Engineer: The target is a bacterial phosphohistidine phosphatase.

Target sequence: MKKLYLVRHADAESPHFGGSDFNRKLTAFGENKATSLGLLLKNRYIDPDLIVSSDALRAKQTAHILAETLNYKKQIVQENKIYMGGEQQLNDFLMMLDPDIKSVVLVGHNPTLSAFAHTQALQASYSMQPAGVIGLTYSVHDWSEINSRDCSFLFYEWPK

Starting binder: MRVRVDYPDDGVLEAEIKSQADMEKLVEEILEAMGGLARLRRLSGPPSDFRRLERLLEERRRAR

Backbone model:
């Protein structure tokens, strides 16, 4: 049994010409929403074996806040393909995860996260809010075995 | 010329493009973000300048 929690990064500053989209940071509002999301996950007794994020600053900041709120002590893994890639790259990354990892929080971006969730589980038909989370479960023993046939939708939530 | 850039992740940018160098800078910023999938829209200025910008973006996408 594998559990996947797809998190869209929290509210970030608007882009500007001459600035770097990669380096857009969370707003103060976004930071507060990420903390609220962490409490929501904690109240659901979610204790991830792995937190992984896009290496874009807004996703890294979201993941860091979640790690602090969840008392997650391990290193947060960063993966550029979550920033630069699409659904296939996300799927390929997940399929290579260590079999001993059973629960994953993955912080990424729309539209790819929302599209991936819907592809995996038809019930997960949402346009994710900032700091939103979709929970999925796979009836598999190894991440290399994940597919939509063994995927079940658990929930969709976001901080209000 | 003024243009609007719509990034996939709800980022919206408006930019003033005053030169070829501005066009090249904007194209590189787009290509370095989120798979290079942002959409361009013209807000003001000559349509021919906007078409040049679009062609530059398309050329650089193919080169990557």
């Amino acid at each position: 049994m594998k559990k996947l929690y797809l998190v869209r990064h929290a509210d970030a500053e608007s882009p500007h010409f001459g600035g770097s989209d990669f380096n857009r940071k969370l707003t103060a509002f976004g930071e507060n929403k990420a903390t609220s999301l962490g409490l929501l996950l904690k109240n659901r007794y979610i204790d991830p074996d792995l937190i992984v994020s896009s290496d874009a600053l807004r996703a890294k900041q979201t993941a860091h806040i979640l790690a602090e709120t969840l008392n997650y002590k391990k290193q947060i893994v960063q993966e550029n393909k979550i920033y630069m890639g699409g659904e296939q790259q996300l799927n390929d990354f997940l399929m290579m995860l260590d079999p001993d990892i059973k629960s994953v929080v993955l912080v990424g971006h729309n539209p790819t996260l929302s599209a991936f969730a819907h592809t995996q589980a038809l019930q997960a038909s949402y346009s994710m809010q900032p700091a939103g989370v979709i929970g999925l479960t796979y009836s598999v023993h190894d991440w290399s075995e994940i597919n939509s046939r063994d995927c079940s939708f658990l929930f969709y939530e976001w901080p209000k | 010329m003024r243009v609007r850039v719509d990034y996939p992740d709800d980022g919206v940018l408006e930019a003033e493009i005053k030169s070829q160098a501005d066009m090249e800078k904007l194209v590189e910023e787009i290509l370095e973000a989120m798979g290079g999938l942002a959409r361009l829209r013209r807000l003001s200025g000559p349509p021919s300048d906007f078409r040049r910008l679009e062609r530059l973006l398309e050329e650089r996408r193919r080169a990557r």

Analyst: All structures and outcomes here are computed predictions, plausible but untested by experiment.

Engineer: The first mutant is L13->K/E29->M. Binder L13 rests against target P15, H16 and F17, while E29 touches F17 and G18 and hydrogen-bonds to the G18 backbone. How does it fare?

Analyst: It scores far below the starting sequence, with no reliable placement on the target. Putting charge into a hydrophobic contact and removing a hydrogen-bonding group could each be responsible.

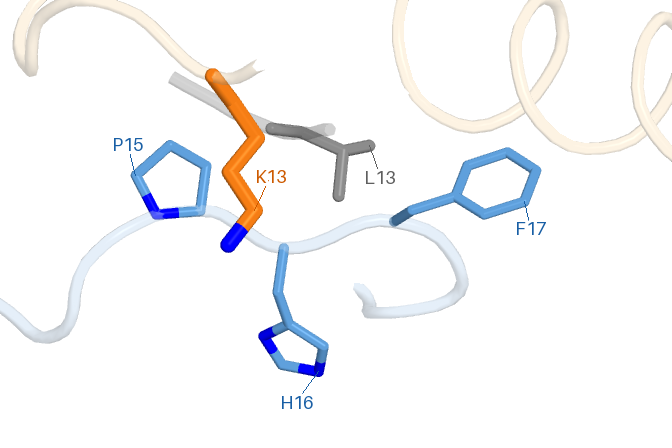
L13->K beside target P15, H16 and F17, with the old side chain gray, the new one orange and target residues blue. In every panel, a dashed line is a polar contact in that particular model; the text counts only contacts that most of the models share.

Engineer: What about D10->H/E32->R/A33->L/M34->L? D10 forms a salt bridge with target R8, E32 grazes Y83 and M84, A33 meets D21, and M34 lies against Y83 and H109.

Analyst: Predicted affinity is much lower, and the binding mode is uncertain. Losing the acid that pairs with R8 may contribute, but the mutations can't be separated.

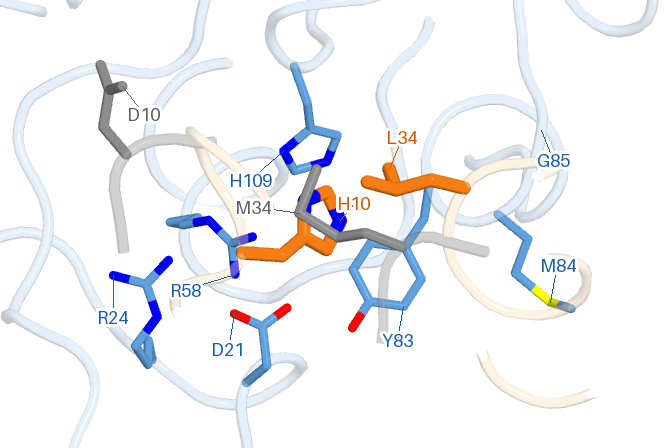
M34->L and D10->H near target D21, R24, R58, Y83, M84 and H109.

Engineer: Next is E29->Q/R41->V. E29 sits at target F17 and G18, and R41 makes no lasting contact.

Analyst: This scores above the start and becomes the parent sequence. Q29 hydrogen-bonds to the target backbone at H16, G18 and G19, and binder E32 gains hydrogen bonds to S20, D21 and F22. An amide both donates and accepts, which may suit exposed backbone. V41 stays off the interface, though an indirect effect is possible.

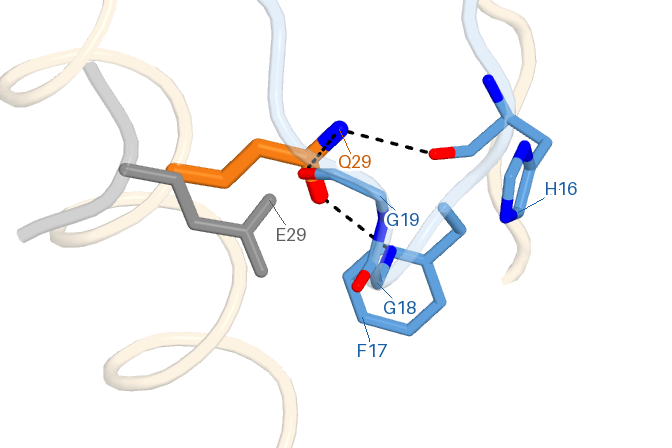
E29->Q with target H16, F17, G18 and G19.

Engineer: And M34->P/G35->F? M34 contacts target Y83 and H109, with its backbone hydrogen-bonded to Y83. G35 only brushes M84.

Analyst: Predicted affinity is lower than the parent's. P34 lies against Y83 and M84, and F35 takes over the contact with Y83 and H109. The backbone hydrogen bond disappears, perhaps costing more than the ring adds.

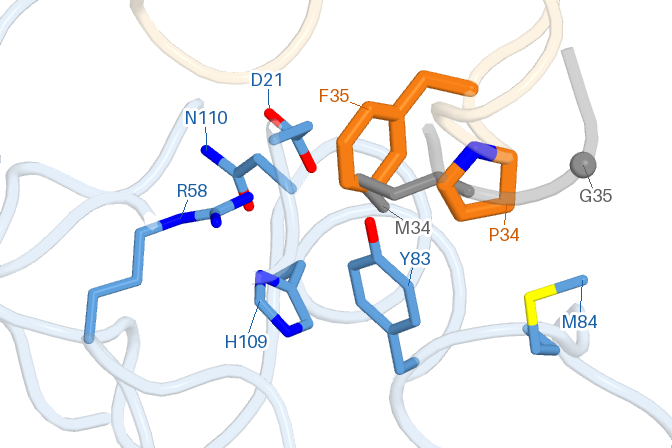
M34->P and G35->F among target D21, Y83, M84 and H109.

Engineer: Consider Y7->F/P8->G/D10->G/L26->A. Y7 leans on target P15 and L26 on F17. P8 skims N110 and P111, and D10 now just reaches R8.

Analyst: It falls far below the parent, without a dependable docked structure. The glycines may loosen the binder's turn, and alanine offers F17 less surface.

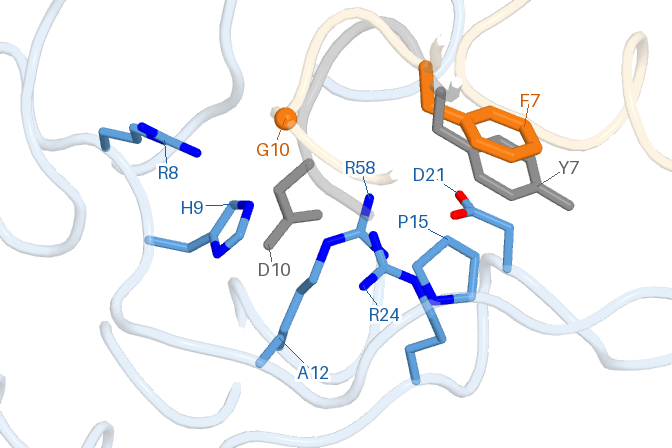
D10->G and Y7->F near target R8, H9, P15 and R24.

Engineer: What of G11->A/E32->D/M34->P/G35->F? G11 hardly meets target P15, and E32 hydrogen-bonds to S20 and the backbone of D21 and F22. M34 and G35 still face Y83 and M84, respectively.

Analyst: Predicted affinity is higher, so all four mutations enter the parent sequence. A11 settles against P15, D32 lets go of the target, P34 touches Y83 and M84, and F35 contacts D21, Y83 and H109. Binder D9 trades its salt bridge with R8 for one with R24, moving near the like-charged D21, and Y7 leaves P15. Since P34 and F35 scored lower by themselves, A11, D32 or both make the difference, possibly by letting the binder reseat.

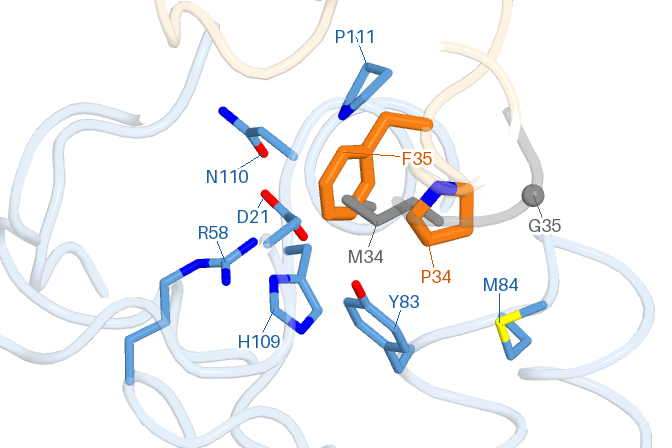
M34->P and G35->F with target D21, Y83, M84, H109 and P111.

Engineer: Then Q29->S/F35->G. Q29 hydrogen-bonds to the target backbone at H16 and G18, and F35 sits against D21, Y83 and H109.

Analyst: The mutant scores far below the parent and has no convincing position on the target. Serine is probably too short for those bonds, and glycine removes the ring altogether.

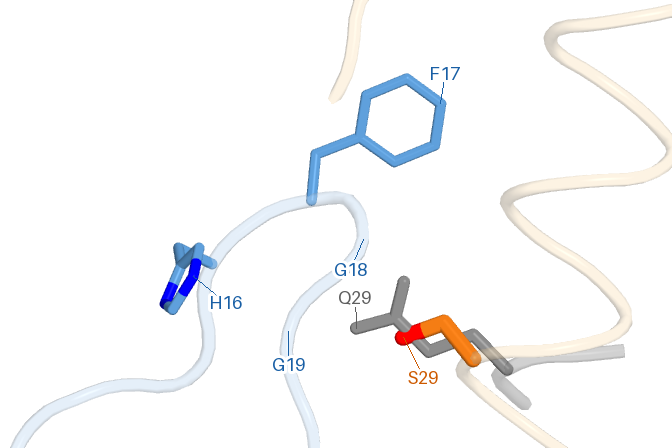
Q29->S beside target H16, F17, G18 and G19.

Engineer: How about D10->L/F35->R? D10 pairs with target R8, and F35 has those same neighbors.

Analyst: Here the prediction is lower affinity. L10 makes no stable contact. R35 forms a salt bridge with D21 and touches P111, but approaches the positive R24 and R58, both of which binder D9 stops pairing with. The new bridge probably doesn't repay the lost ones.

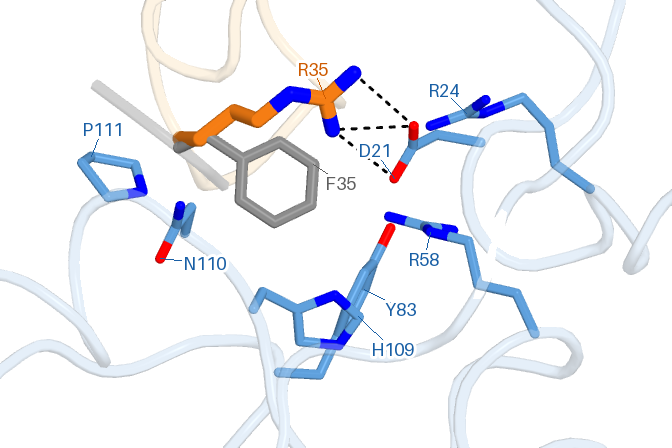
F35->R among target D21, R24, R58 and P111.

Engineer: Take A15->V/K25->R/P34->D/L37->R. A15 and K25 flank target F17, P34 meets Y83 and M84, and L37 has no regular partner.

Analyst: That scores well below the parent, a large loss. V15 and R25 still touch F17, but binder L13 loses it. D34 retains only M84, R37 grazes P111, and D9 swings from R24 back to R8. Weaker packing around the target's aromatic rings is a plausible cause.

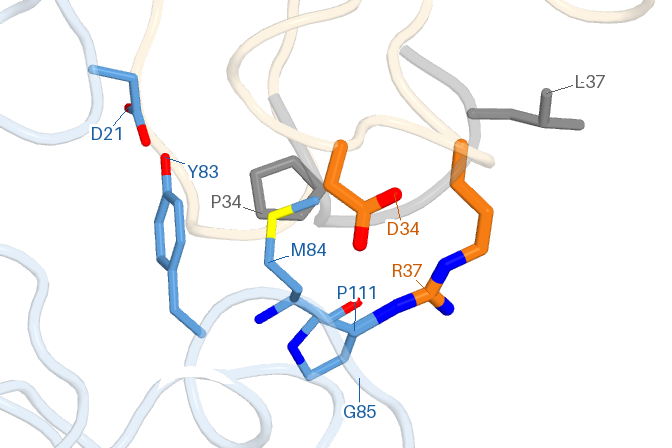
P34->D and L37->R near target Y83, M84 and P111.

Engineer: And P8->Q/D10->E/L13->F/A15->L? P8 rests on target P111, D10 pairs with R8, L13 spans P15 to F17, and A15 touches F17.

Analyst: Predicted affinity drops. Q8, F13 and L15 keep the same partners, but E10 scarcely reaches R8. Binder I17 loses F17, and F35 loses D21. The larger side chains may nudge the binder out of position.

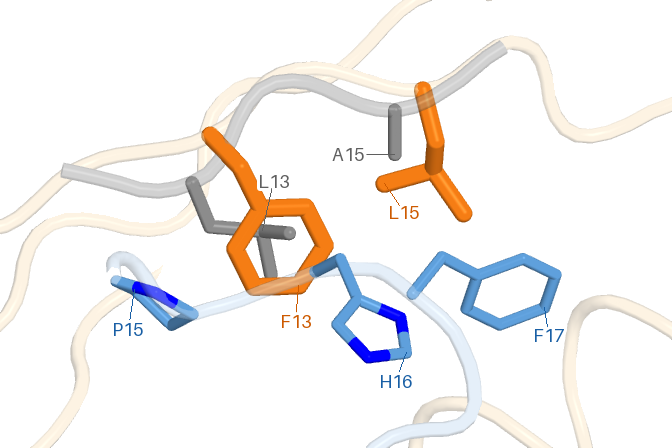
L13->F and A15->L against target P15, H16 and F17.

Engineer: What happens with P8->R/V12->A/D22->E/L26->E? P8 contacts target P111, V12 brushes S14 and P15, and D22 and L26 border F17.

Analyst: It scores far below the parent, and no trustworthy complex emerges. Glutamate is likely a poor substitute for leucine beside an aromatic ring, though the other mutations may share the blame.

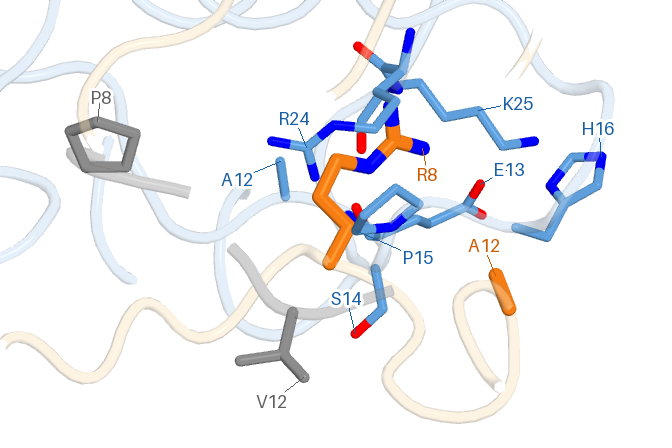
P8->R and V12->A, overlaid on the parent's pose, near target S14, P15 and H16.

Engineer: Now E16->I/K25->P. E16 only skims target F17, while K25 lies against it.

Analyst: Expected affinity is lower. I16 and P25 keep similar contacts, yet binder I17 slips off F17 and F35 off D21. Proline may distort the helix enough to shift these residues.

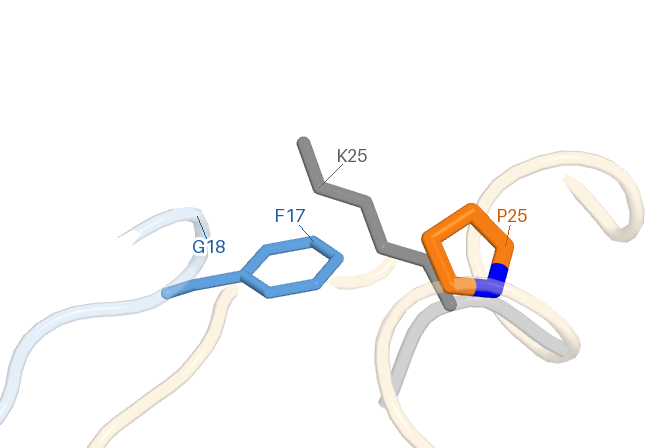
K25->P beside target F17 and G18.

Engineer: How does D9->T/A11->N/I17->R/D22->L do? D9 forms salt bridges with target R24 and R58 and a backbone hydrogen bond to R8. A11 touches P15, and I17 and D22 touch F17.

Analyst: Far below the parent, with its placement unresolved. Threonine can't balance the arginines' charge, and N11 and R17 put polar groups into nonpolar contacts. Any of these could matter.

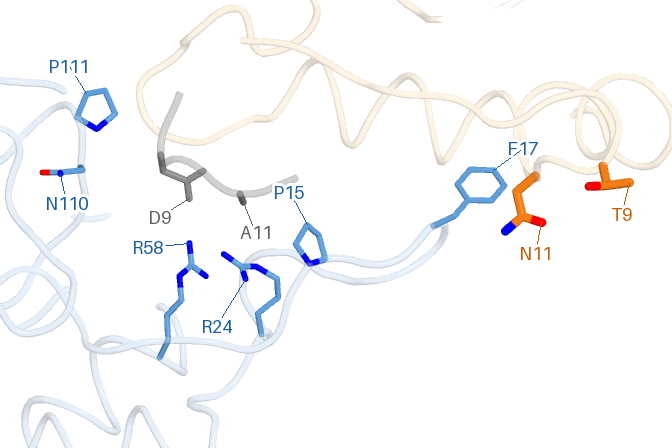
D9->T and A11->N, superimposed on the parent's pose, near target P15, R24 and R58.

Engineer: What about K25->A/F35->L? K25 lies along target F17, and F35 meets D21, Y83 and H109.

Analyst: Its predicted affinity is lower than the parent's. A25 still touches F17, but L35 contacts P111 in place of the ring's partners. That suggests hydrophobicity alone isn't enough at 35, although the shorter side chain at 25 may also cost something.

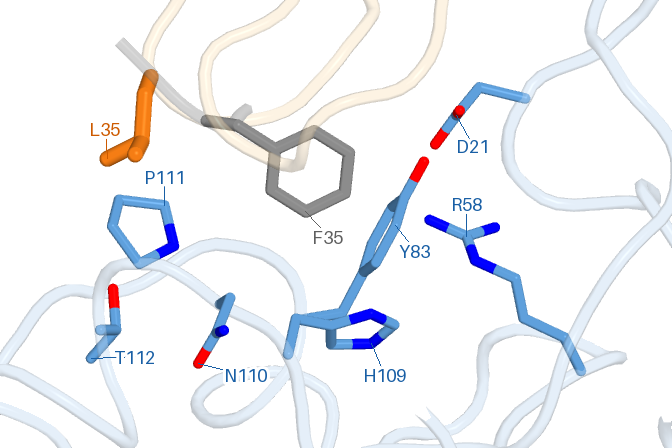
F35->L with target D21, Y83, H109 and P111.

Engineer: And A11->G/F35->E? A11 rests on target P15, and F35 again starts at D21, Y83 and H109.

Analyst: The computed affinity falls sharply. G11 only grazes P15 and R24, while E35 makes faint contacts around M84 to G86, P111 and T112. Binder D9 returns from R24 to R8, and Y7 regains P15. Both mutations give up packing, and the acidic D21 may repel E35.

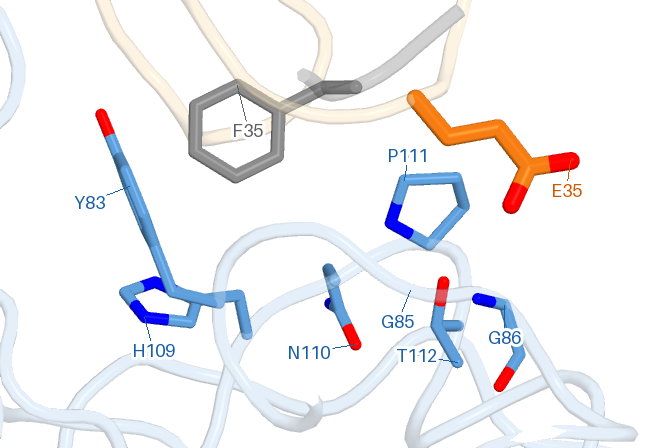
E35 from the F35->E mutation, near target Y83, G85, G86, P111 and T112.

Engineer: Consider P8->D/L26->V. P8 sits against target P111, and L26 against F17.

Analyst: It scores far below the parent and lacks a credible bound arrangement. Aspartate gives up proline's rigidity and nonpolar surface, while valine is shorter than leucine and less suited to a helix.

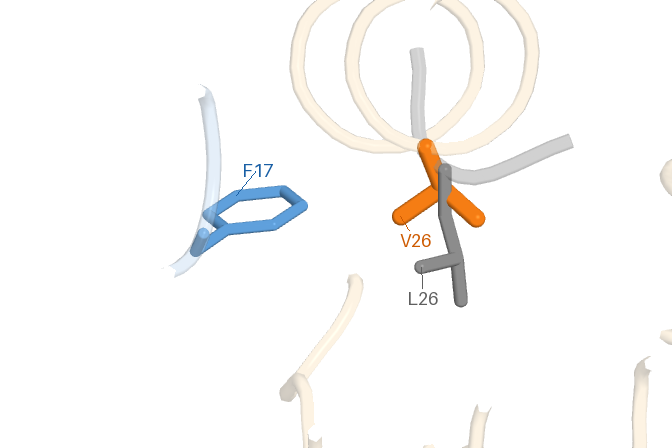
L26->V next to target F17.

Engineer: Which design is best overall, and what does this target want?

Analyst: The best carries G11->A/E29->Q/E32->D/M34->P/G35->F/R41->V. It scores far above the start, with a confidently predicted interface.

Final sequence: MRVRVDYPDDAVLEAEIKSQADMEKLVEQILDAPFGLARLVRLSGPPSDFRRLERLLEERRRAR

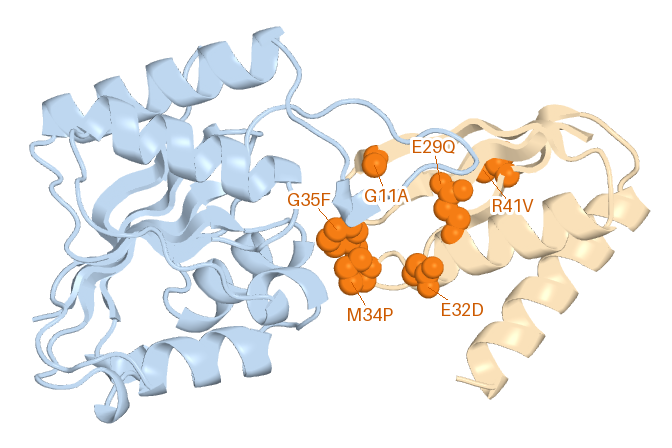
The final complex, with the target pale blue, the binder pale orange and side chains that differ from the start as orange spheres.

Analyst: The predictions favor enclosing target F17 with binder L13, A15, I17 and L26, bordered by D22 and K25, with A11 on target P15 and P8 on P111. They favor an amide at 29 for the target's exposed backbone, and aspartates at 9 and 10 for target R24, R58 and R8. P34 and an aromatic F35 suit the patch around target Y83, M84 and H109, but help only in the design that also has A11 and D32.

Most mutations were made in groups, so individual preferences are inferred. The predictions argue against charge at 13, 17, 26 or 35, extra bulk at 13 and 15, shrinking 26, proline at 25, and giving up the acids that face the target's arginines.